# Nanobody designs against a GYD domain-containing protein

Target, a GYD domain-containing protein from Gammaproteobacteria: MAEYIVLCRFSSETLYSFSDLGRRLEAKMQALAPEVSIRAGYALLGPYDMLYFIDAPDHSAAIQAAMVMRSLGHQHTEVWPVVKAVDFMPLADRFFEQCRQYDQQIDVALEESFPASDPPAWTGCTLT

Starting nanobody, numbered sequentially along the chain: EVQLVESGGGLVQAGGSLRLSCAASGRTDSILSMGWFRQAPGKERTFVARINWDTGEAYYADSVKGRFTISRDNAKNTVYLQMNSLKPEDTAIYYCAAYVSADEFFLEEYWGQGTQVTVSS

The predicted pose of the binder on its target:
Amino acid sequence: MAEYIVLCRFSSETLYSFSDLGRRLEAKMQALAPEVSIRAGYALLGPYDMLYFIDAPDHSAAIQAAMVMRSLGHQHTEVWPVVKAVDFMPLADRFFEQCRQYDQQIDVALEESFPASDPPAWTGCTLT
Amino acid sequence: EVQLVESGGGLVQAGGSLRLSCAASGRTDSILSMGWFRQAPGKERTFVARINWDTGEAYYADSVKGRFTISRDNAKNTVYLQMNSLKPEDTAIYYCAAYVSADEFFLEEYWGQGTQVTVSS
Repeated sequence: MAEYIVLCRFSSETLYSFSDLGRRLEAKMQALAPEVSIRAGYALLGPYDMLYFIDAPDHSAAIQAAMVMRSLGHQHTEVWPVVKAVDFMPLADRFFEQCRQYDQQIDVALEESFPASDPPAWTGCTLT
Repeated sequence: EVQLVESGGGLVQAGGSLRLSCAASGRTDSILSMGWFRQAPGKERTFVARINWDTGEAYYADSVKGRFTISRDNAKNTVYLQMNSLKPEDTAIYYCAAYVSADEFFLEEYWGQGTQVTVSS
């Protein structure tokens, strides 16, 4: 299961039947995307109306969940795959080590072509 | 506001059967559906079964169709998972989930503590 954020905006018509929305959403999700869990929903006070946290087995299931939401008056829907920050940090560390190794390879190649010259600053995996 | 307590897990030989139960307490009048998920060692949690609380309509993962049956008893606020023809790959912690109407607008998801099912070969 992977975690997704879904950001939505309501149509004006959805505001008239707001009290049934949770029940209707769960009923449609059970029927059309039973492997998807809606972990939580929040009303927003910004340019979007709803934020949902969902768990889905893959991107196809997450898209199906978003389509169910669109059928229930969620006109503008964005689906964001997410990872927890603790799961991200090892991936970032690995990437930055690969960047250091790439920069070393570039420095060696430039020294072989132009001994005693500095490599251009933009040729590496620069972190700015 | 909803508490879930699983029971019925244990050790069973391959080909055997177990029946899991999950009793809901608290604000149970708001339950829309209940279900079961499982997590094998070193793997992510996966869907097993879900049942609509009002209609009794059930949905299953492909890996358990024909072997597992989800049912409910609305009077006892309890969901059951009958697991037949168990295989070693069914070994997991089984979690009960409840999906409830929260406030006038939203759903909330509640989980039990999990019950261990171990299928020996």

All structures here are predicted, and every binding outcome is computed from them rather than measured.

## Phe106→Trp

Phe106 in the nanobody's CDR3 lies against target Gly41, Tyr42, Ala43 and Met50. With Trp, the design ranks about level with the starting nanobody, which remains the reference. The larger ring cannot be placed reliably and brings no evident gain.

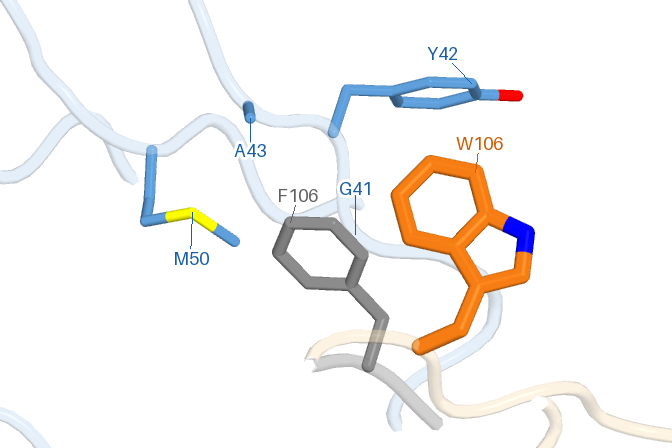
Phe106→Trp beside target Gly41, Tyr42, Ala43 and Met50, with the old side chain gray, the new one orange and target residues blue. Each close-up shows one of several predicted models, with close polar atoms joined by dashes; the text goes by what most predictions agree on, which may be fewer bonds.

## Tyr59→Thr and Glu104→Val

Tyr59 in CDR2 covers target Gln30, Ala31 and Pro34, while Glu104 in CDR3 only grazes target Phe18 and Ser19. The double replacement ranks lower. Its position on the target is uncertain; losing the broad tyrosine ring may matter, but either change could be responsible.

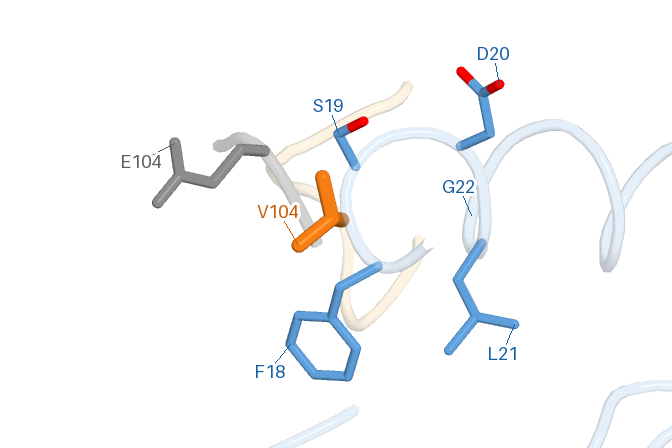
Glu104→Val near target Phe18 to Gly22, overlaid on the reference pose.

## Leu32→Asn

In CDR1, Leu32 rests on the target's helix at Arg23 and Glu26. Asn makes binding less likely, by the model, and no dependable pose emerges. A polar amide probably fits less well than leucine against the carbon stems of those charged side chains.

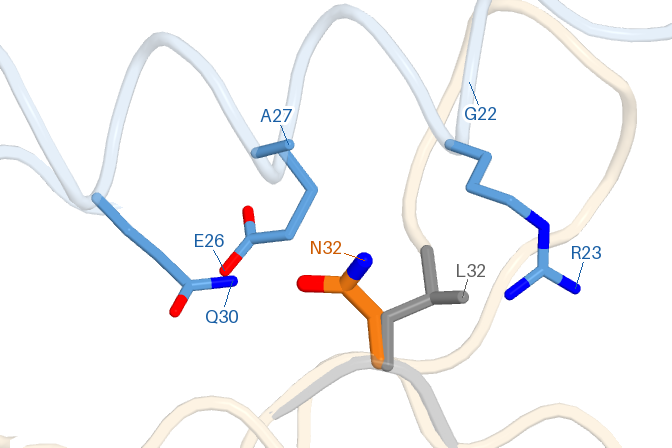
Leu32→Asn near target Arg23 and Glu26, overlaid on the reference pose.

## Tyr59→His

This replacement alone alters the ring lying over target Gln30, Ala31 and Pro34. The design ranks below the reference. Its contacts are unresolved, but smaller, more polar histidine may cover this surface less well.

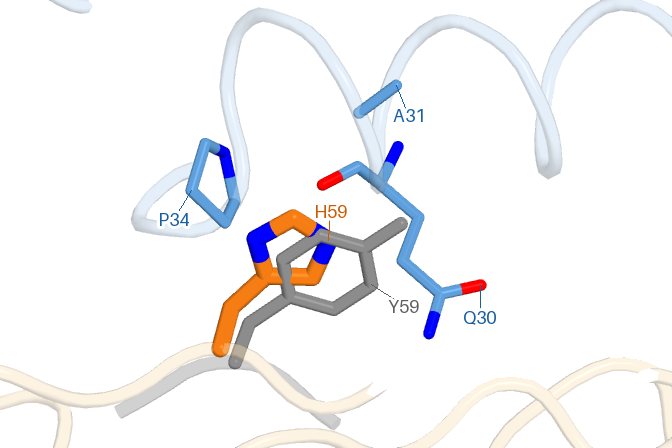
Tyr59→His beside target Gln30, Ala31 and Pro34.

## Glu104→Phe and Leu107→Gly

Glu104 brushes target Phe18 and Ser19, and Leu107, also in CDR3, sits against target Gly22, Glu26 and Ile38. By the model, this design is less likely to bind. It has no settled pose. Glycine removes a hydrophobic contact and loosens the loop, a plausible cost, though Phe104 may contribute.

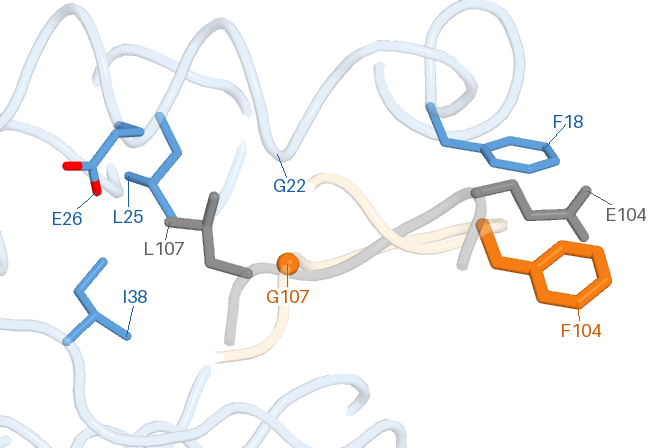
Leu107→Gly and Glu104→Phe with target Phe18, Gly22, Leu25, Glu26 and Ile38.

## Asn52→Asp and Tyr59→Pro

Both CDR2 residues touch target Gln30: Asn52 hydrogen-bonds to it through backbone and side chain, and Tyr59 also reaches target Ala31 and Pro34. The pair ranks lower, without a trustworthy pose. Asp loses a side-chain hydrogen-bond donor and Pro constrains the backbone; either could hurt.

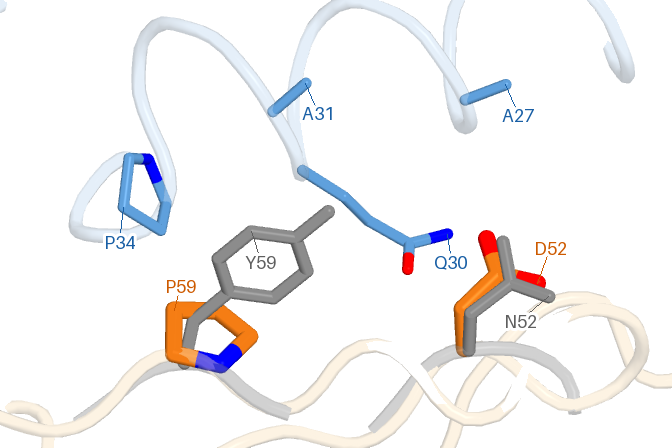
Tyr59→Pro and Asn52→Asp near target Gln30, Ala31 and Pro34, overlaid on the reference pose.

## Phe105→Leu and Leu107→Ile

In CDR3, Phe105 contacts target Phe18, and Leu107 meets target Gly22, Glu26 and Ile38. This design ranks higher and becomes the reference. Leu105 touches target Leu21 as well as Phe18, while Ile107 keeps Gly22 and Glu26 but loses Ile38. The reshaped hydrophobic pair may fit the surface better, though neither replacement can be credited alone.

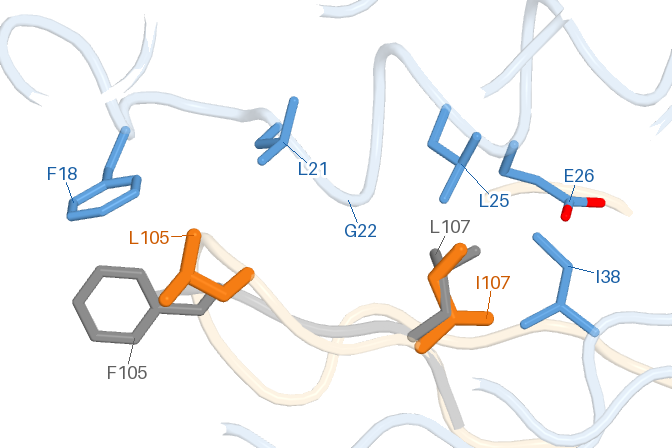
Leu107→Ile and Phe105→Leu with target Phe18, Leu21, Gly22, Glu26 and Ile38.

## Leu32→Asp and Asn52→Ser

Leu32 leans on target Arg23 and Glu26, and the backbone of Asn52 hydrogen-bonds to target Gln30. The model makes this design far less likely to bind and cannot position it confidently. As with Asn32, a nonpolar contact is probably lost, and Asp may also repel Glu26. The share due to Ser52 is unknown.

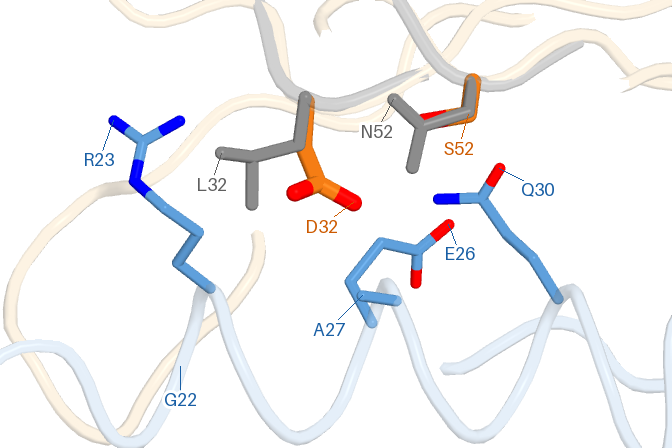
Leu32→Asp and Asn52→Ser near target Arg23, Glu26 and Gln30, overlaid on the reference pose.

## Tyr99→Arg and Glu104→Phe

Tyr99 in CDR3 contacts target Glu26 and Ser37, hydrogen-bonding to the latter. Glu104 now makes backbone hydrogen bonds with target Leu21 and Gly22. Together, the replacements rank far lower. The pose is too uncertain to show which is responsible or why.

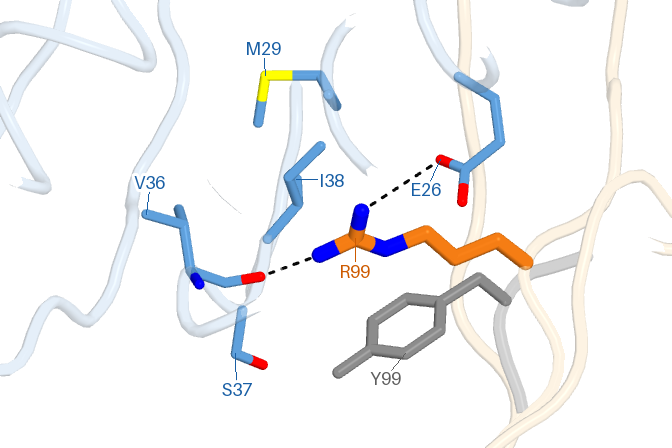
Tyr99→Arg beside target Glu26, Ser37 and Ile38.

## Glu104→Asp

Here the acid at 104, whose backbone bonds to target Leu21 and Gly22, is shortened. The ranking is essentially unchanged, and the reference stays. Asp104 keeps those bonds and touches target Phe18 and Ser19, but approaches the like charge of target Asp20, so gain and cost may cancel.

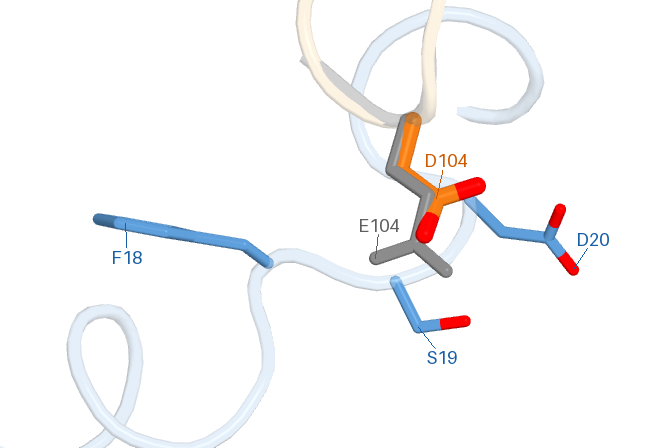
Glu104→Asp beside target Phe18, Ser19 and Asp20.

## Tyr99→Gln

Tyr99 lies against target Glu26 and Ser37 and hydrogen-bonds to the serine. With Gln, binding is more likely by the model, and this design is the new reference. Gln99 retains the Glu26 contact and the hydrogen bond, while nanobody Ser33 gains packing against target Glu26 and nanobody Ile107 reaches target Ile38. A slimmer polar side chain may let its neighbors settle closer.

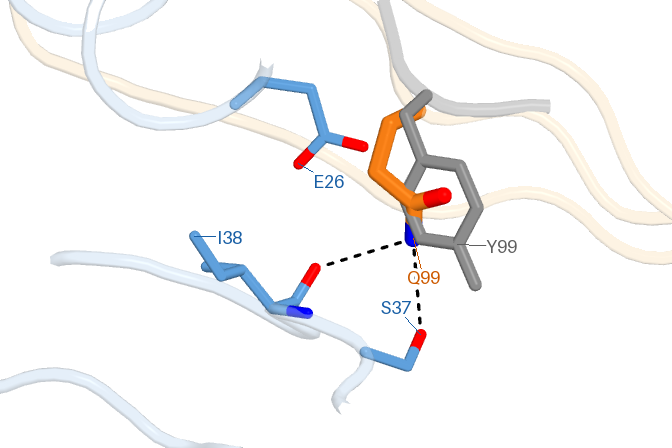
Tyr99→Gln beside target Glu26, Ser37 and Ile38.

## Ser33→Val

Ser33 in CDR1 hydrogen-bonds to target Glu26 and nestles against it and Gln30. Valine ranks far lower, with no reliable placement. It lacks the hydroxyl and adds bulk, probably leaving the glutamate without a partner in a tight space.

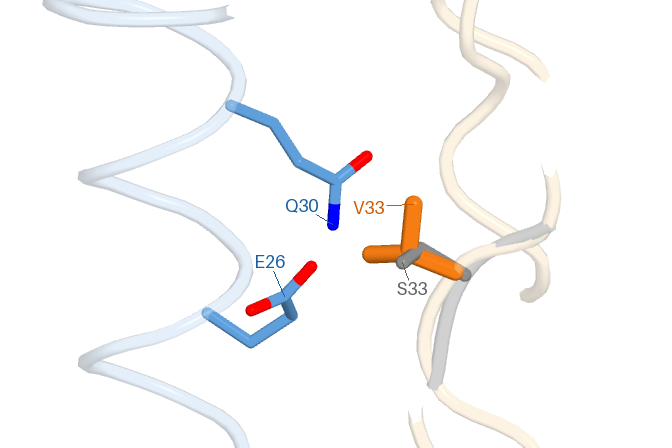
Ser33→Val near target Glu26 and Gln30, overlaid on the reference pose.

## Leu105→Met

Leu105 touches target Phe18 and Leu21. The methionine design is about as likely to bind, by the model, so Leu stays. Met105 keeps only the Phe18 contact, suggesting some tolerance for hydrophobic shape here.

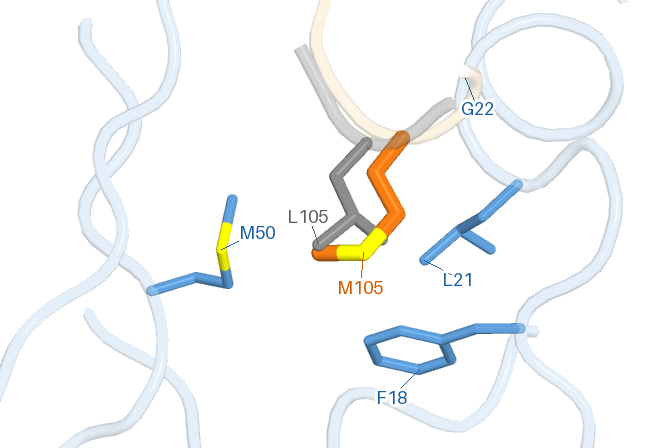
Leu105→Met with target Phe18, Leu21 and Met50.

## Glu109→Arg

Glu109 in CDR3 hydrogen-bonds to target Ser37 and lies along target Arg39, close to the like charge of target Asp55. Reversing its charge ranks far higher, and this design becomes the reference. Arg109 keeps those Ser37 and Arg39 contacts, forms a salt bridge with Asp55 and adds backbone hydrogen bonding to Arg39. Nanobody framework residues Phe37, Glu44 and Arg45 also gain contacts with target Met1. These gains apparently outweigh the new repulsion from Arg39.

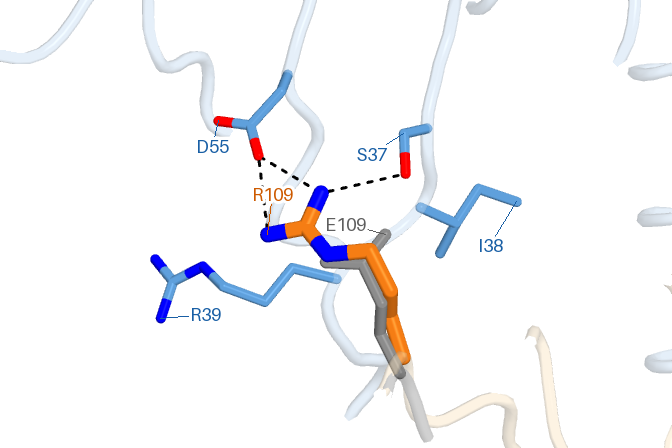
Glu109→Arg beside target Ser37, Arg39 and Asp55.

## Ile107→Gly

Ile107 now sits among target Gly22, Leu25, Glu26 and Ile38, and its backbone bonds to target Gly41. Glycine leaves the design far less likely to bind, by the model. No convincing pose results, probably because the hydrophobic side chain filling the space between helix and strand is gone.

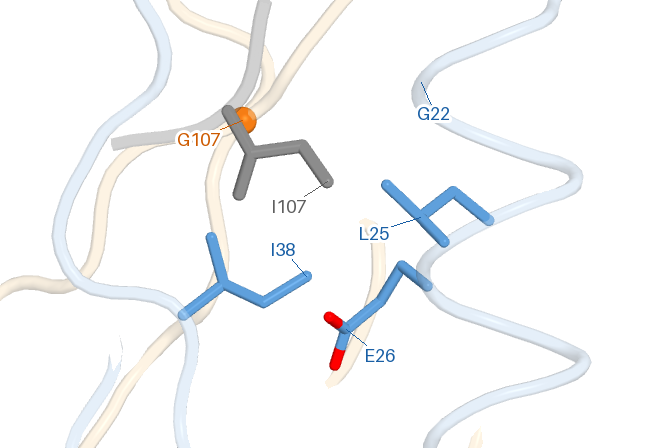
Ile107→Gly near target Gly22, Leu25, Glu26 and Ile38, overlaid on the reference pose.

## Tyr59→Asp

In the reference, Tyr59 covers target Gln30 and Ala31. The Asp design ranks far lower. Asp59 hydrogen-bonds to Gln30 but loses Ala31; in the framework, Phe37 and Arg45 lose contacts with target Met1, and Phe47 with target Pro34. As with histidine, a smaller polar group seems a poor substitute for the broad ring.

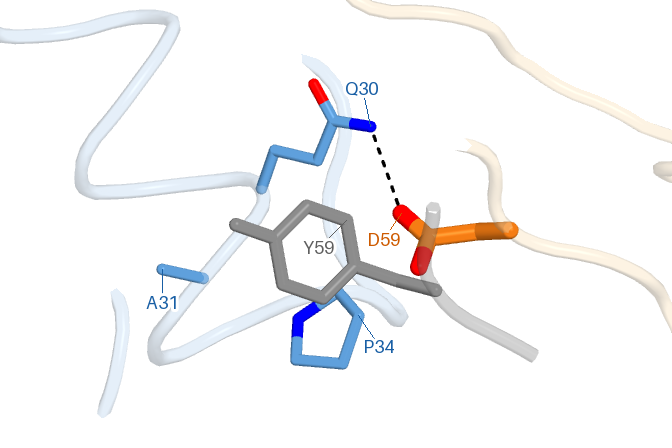
Tyr59→Asp beside target Gln30, Ala31 and Pro34.

## Arg50→Ile and Arg109→Pro

Nanobody Arg50 in CDR2 forms a salt bridge with target Glu26, touches Gln30 and Pro34, and bonds to the backbone of Pro34 and Val36. Arg109 engages target Ser37, Arg39 and Asp55. Replacing both ranks far lower and leaves the pose undetermined. Neither new residue can form a salt bridge, and proline lacks a backbone NH, so both may contribute.

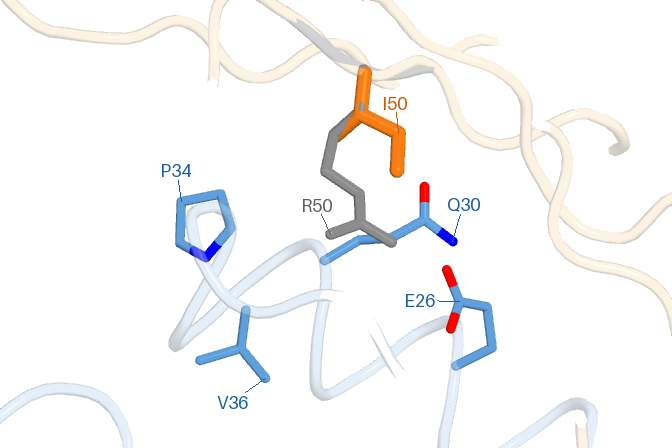
Arg50→Ile near target Glu26, Gln30, Pro34 and Val36, overlaid on the reference pose.

## Gln99→Ala

Gln99 touches target Glu26 and now hydrogen-bonds to the backbone of target Ile38. By the model, alanine makes binding far less likely. Ala99 still touches Glu26 but loses the hydrogen bond. Nanobody Arg50 also loses its salt bridge to Glu26, and Phe37 and Arg45 lose contacts with target Met1. The position seems to need polar reach, which trimming the side chain removes.

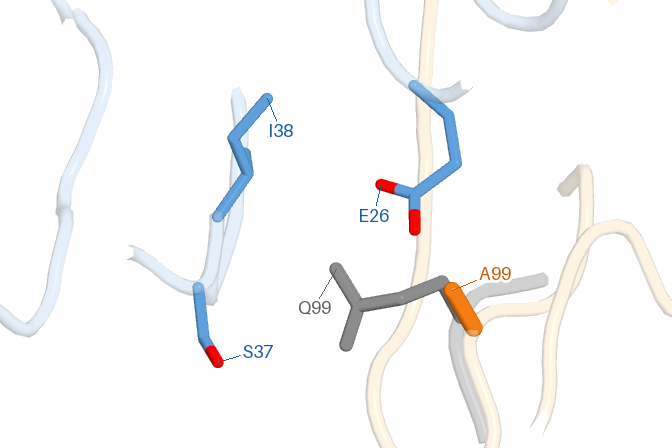
Gln99→Ala beside target Glu26, Ser37 and Ile38.

## The final design and what the target wants

The best design carries Tyr99→Gln, Phe105→Leu, Leu107→Ile and Glu109→Arg, all in CDR3. It ranks far above the start, with a moderately confident predicted interface.

Final sequence: EVQLVESGGGLVQAGGSLRLSCAASGRTDSILSMGWFRQAPGKERTFVARINWDTGEAYYADSVKGRFTISRDNAKNTVYLQMNSLKPEDTAIYYCAAQVSADELFIERYWGQGTQVTVSS

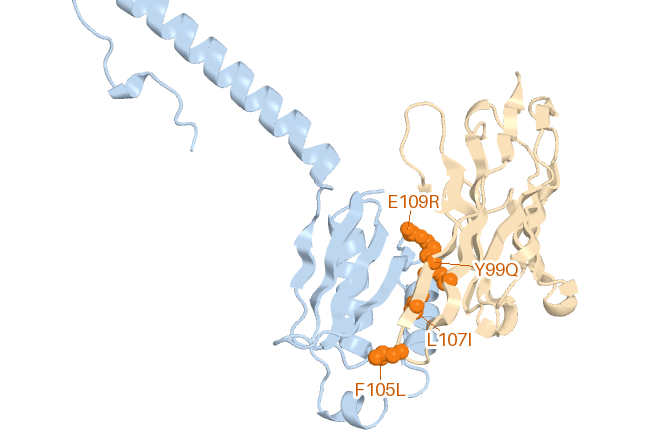
The whole final complex, with the target pale blue, the nanobody pale orange and side chains that differ from the start as orange spheres.

The predictions favor a hydrophobic stretch in CDR3: Leu or Met at 105 against target Phe18, Phe106 over target Gly41 to Ala43 and Met50, and Ile107 between the target's helix and Ile38. They also favor Gln99 hydrogen-bonding to the target's strand and Arg109 pairing with target Asp55. Position 104 bonds through its backbone and accepts Glu or Asp.

Along the target's helix, they favor keeping nonpolar Leu32 against Arg23 and Glu26, the small hydroxyl of Ser33 at Glu26, and the Tyr59 ring over Gln30 and Ala31. Nanobody Arg50 and Asn52 also contact this helix, but are only replaced in pairs, so their individual importance is less certain.

The predictions argue against polar residues at 32, Val at 33, smaller polar residues at 59, Ala at 99, Gly at 107 and an acid at 109 facing target Asp55.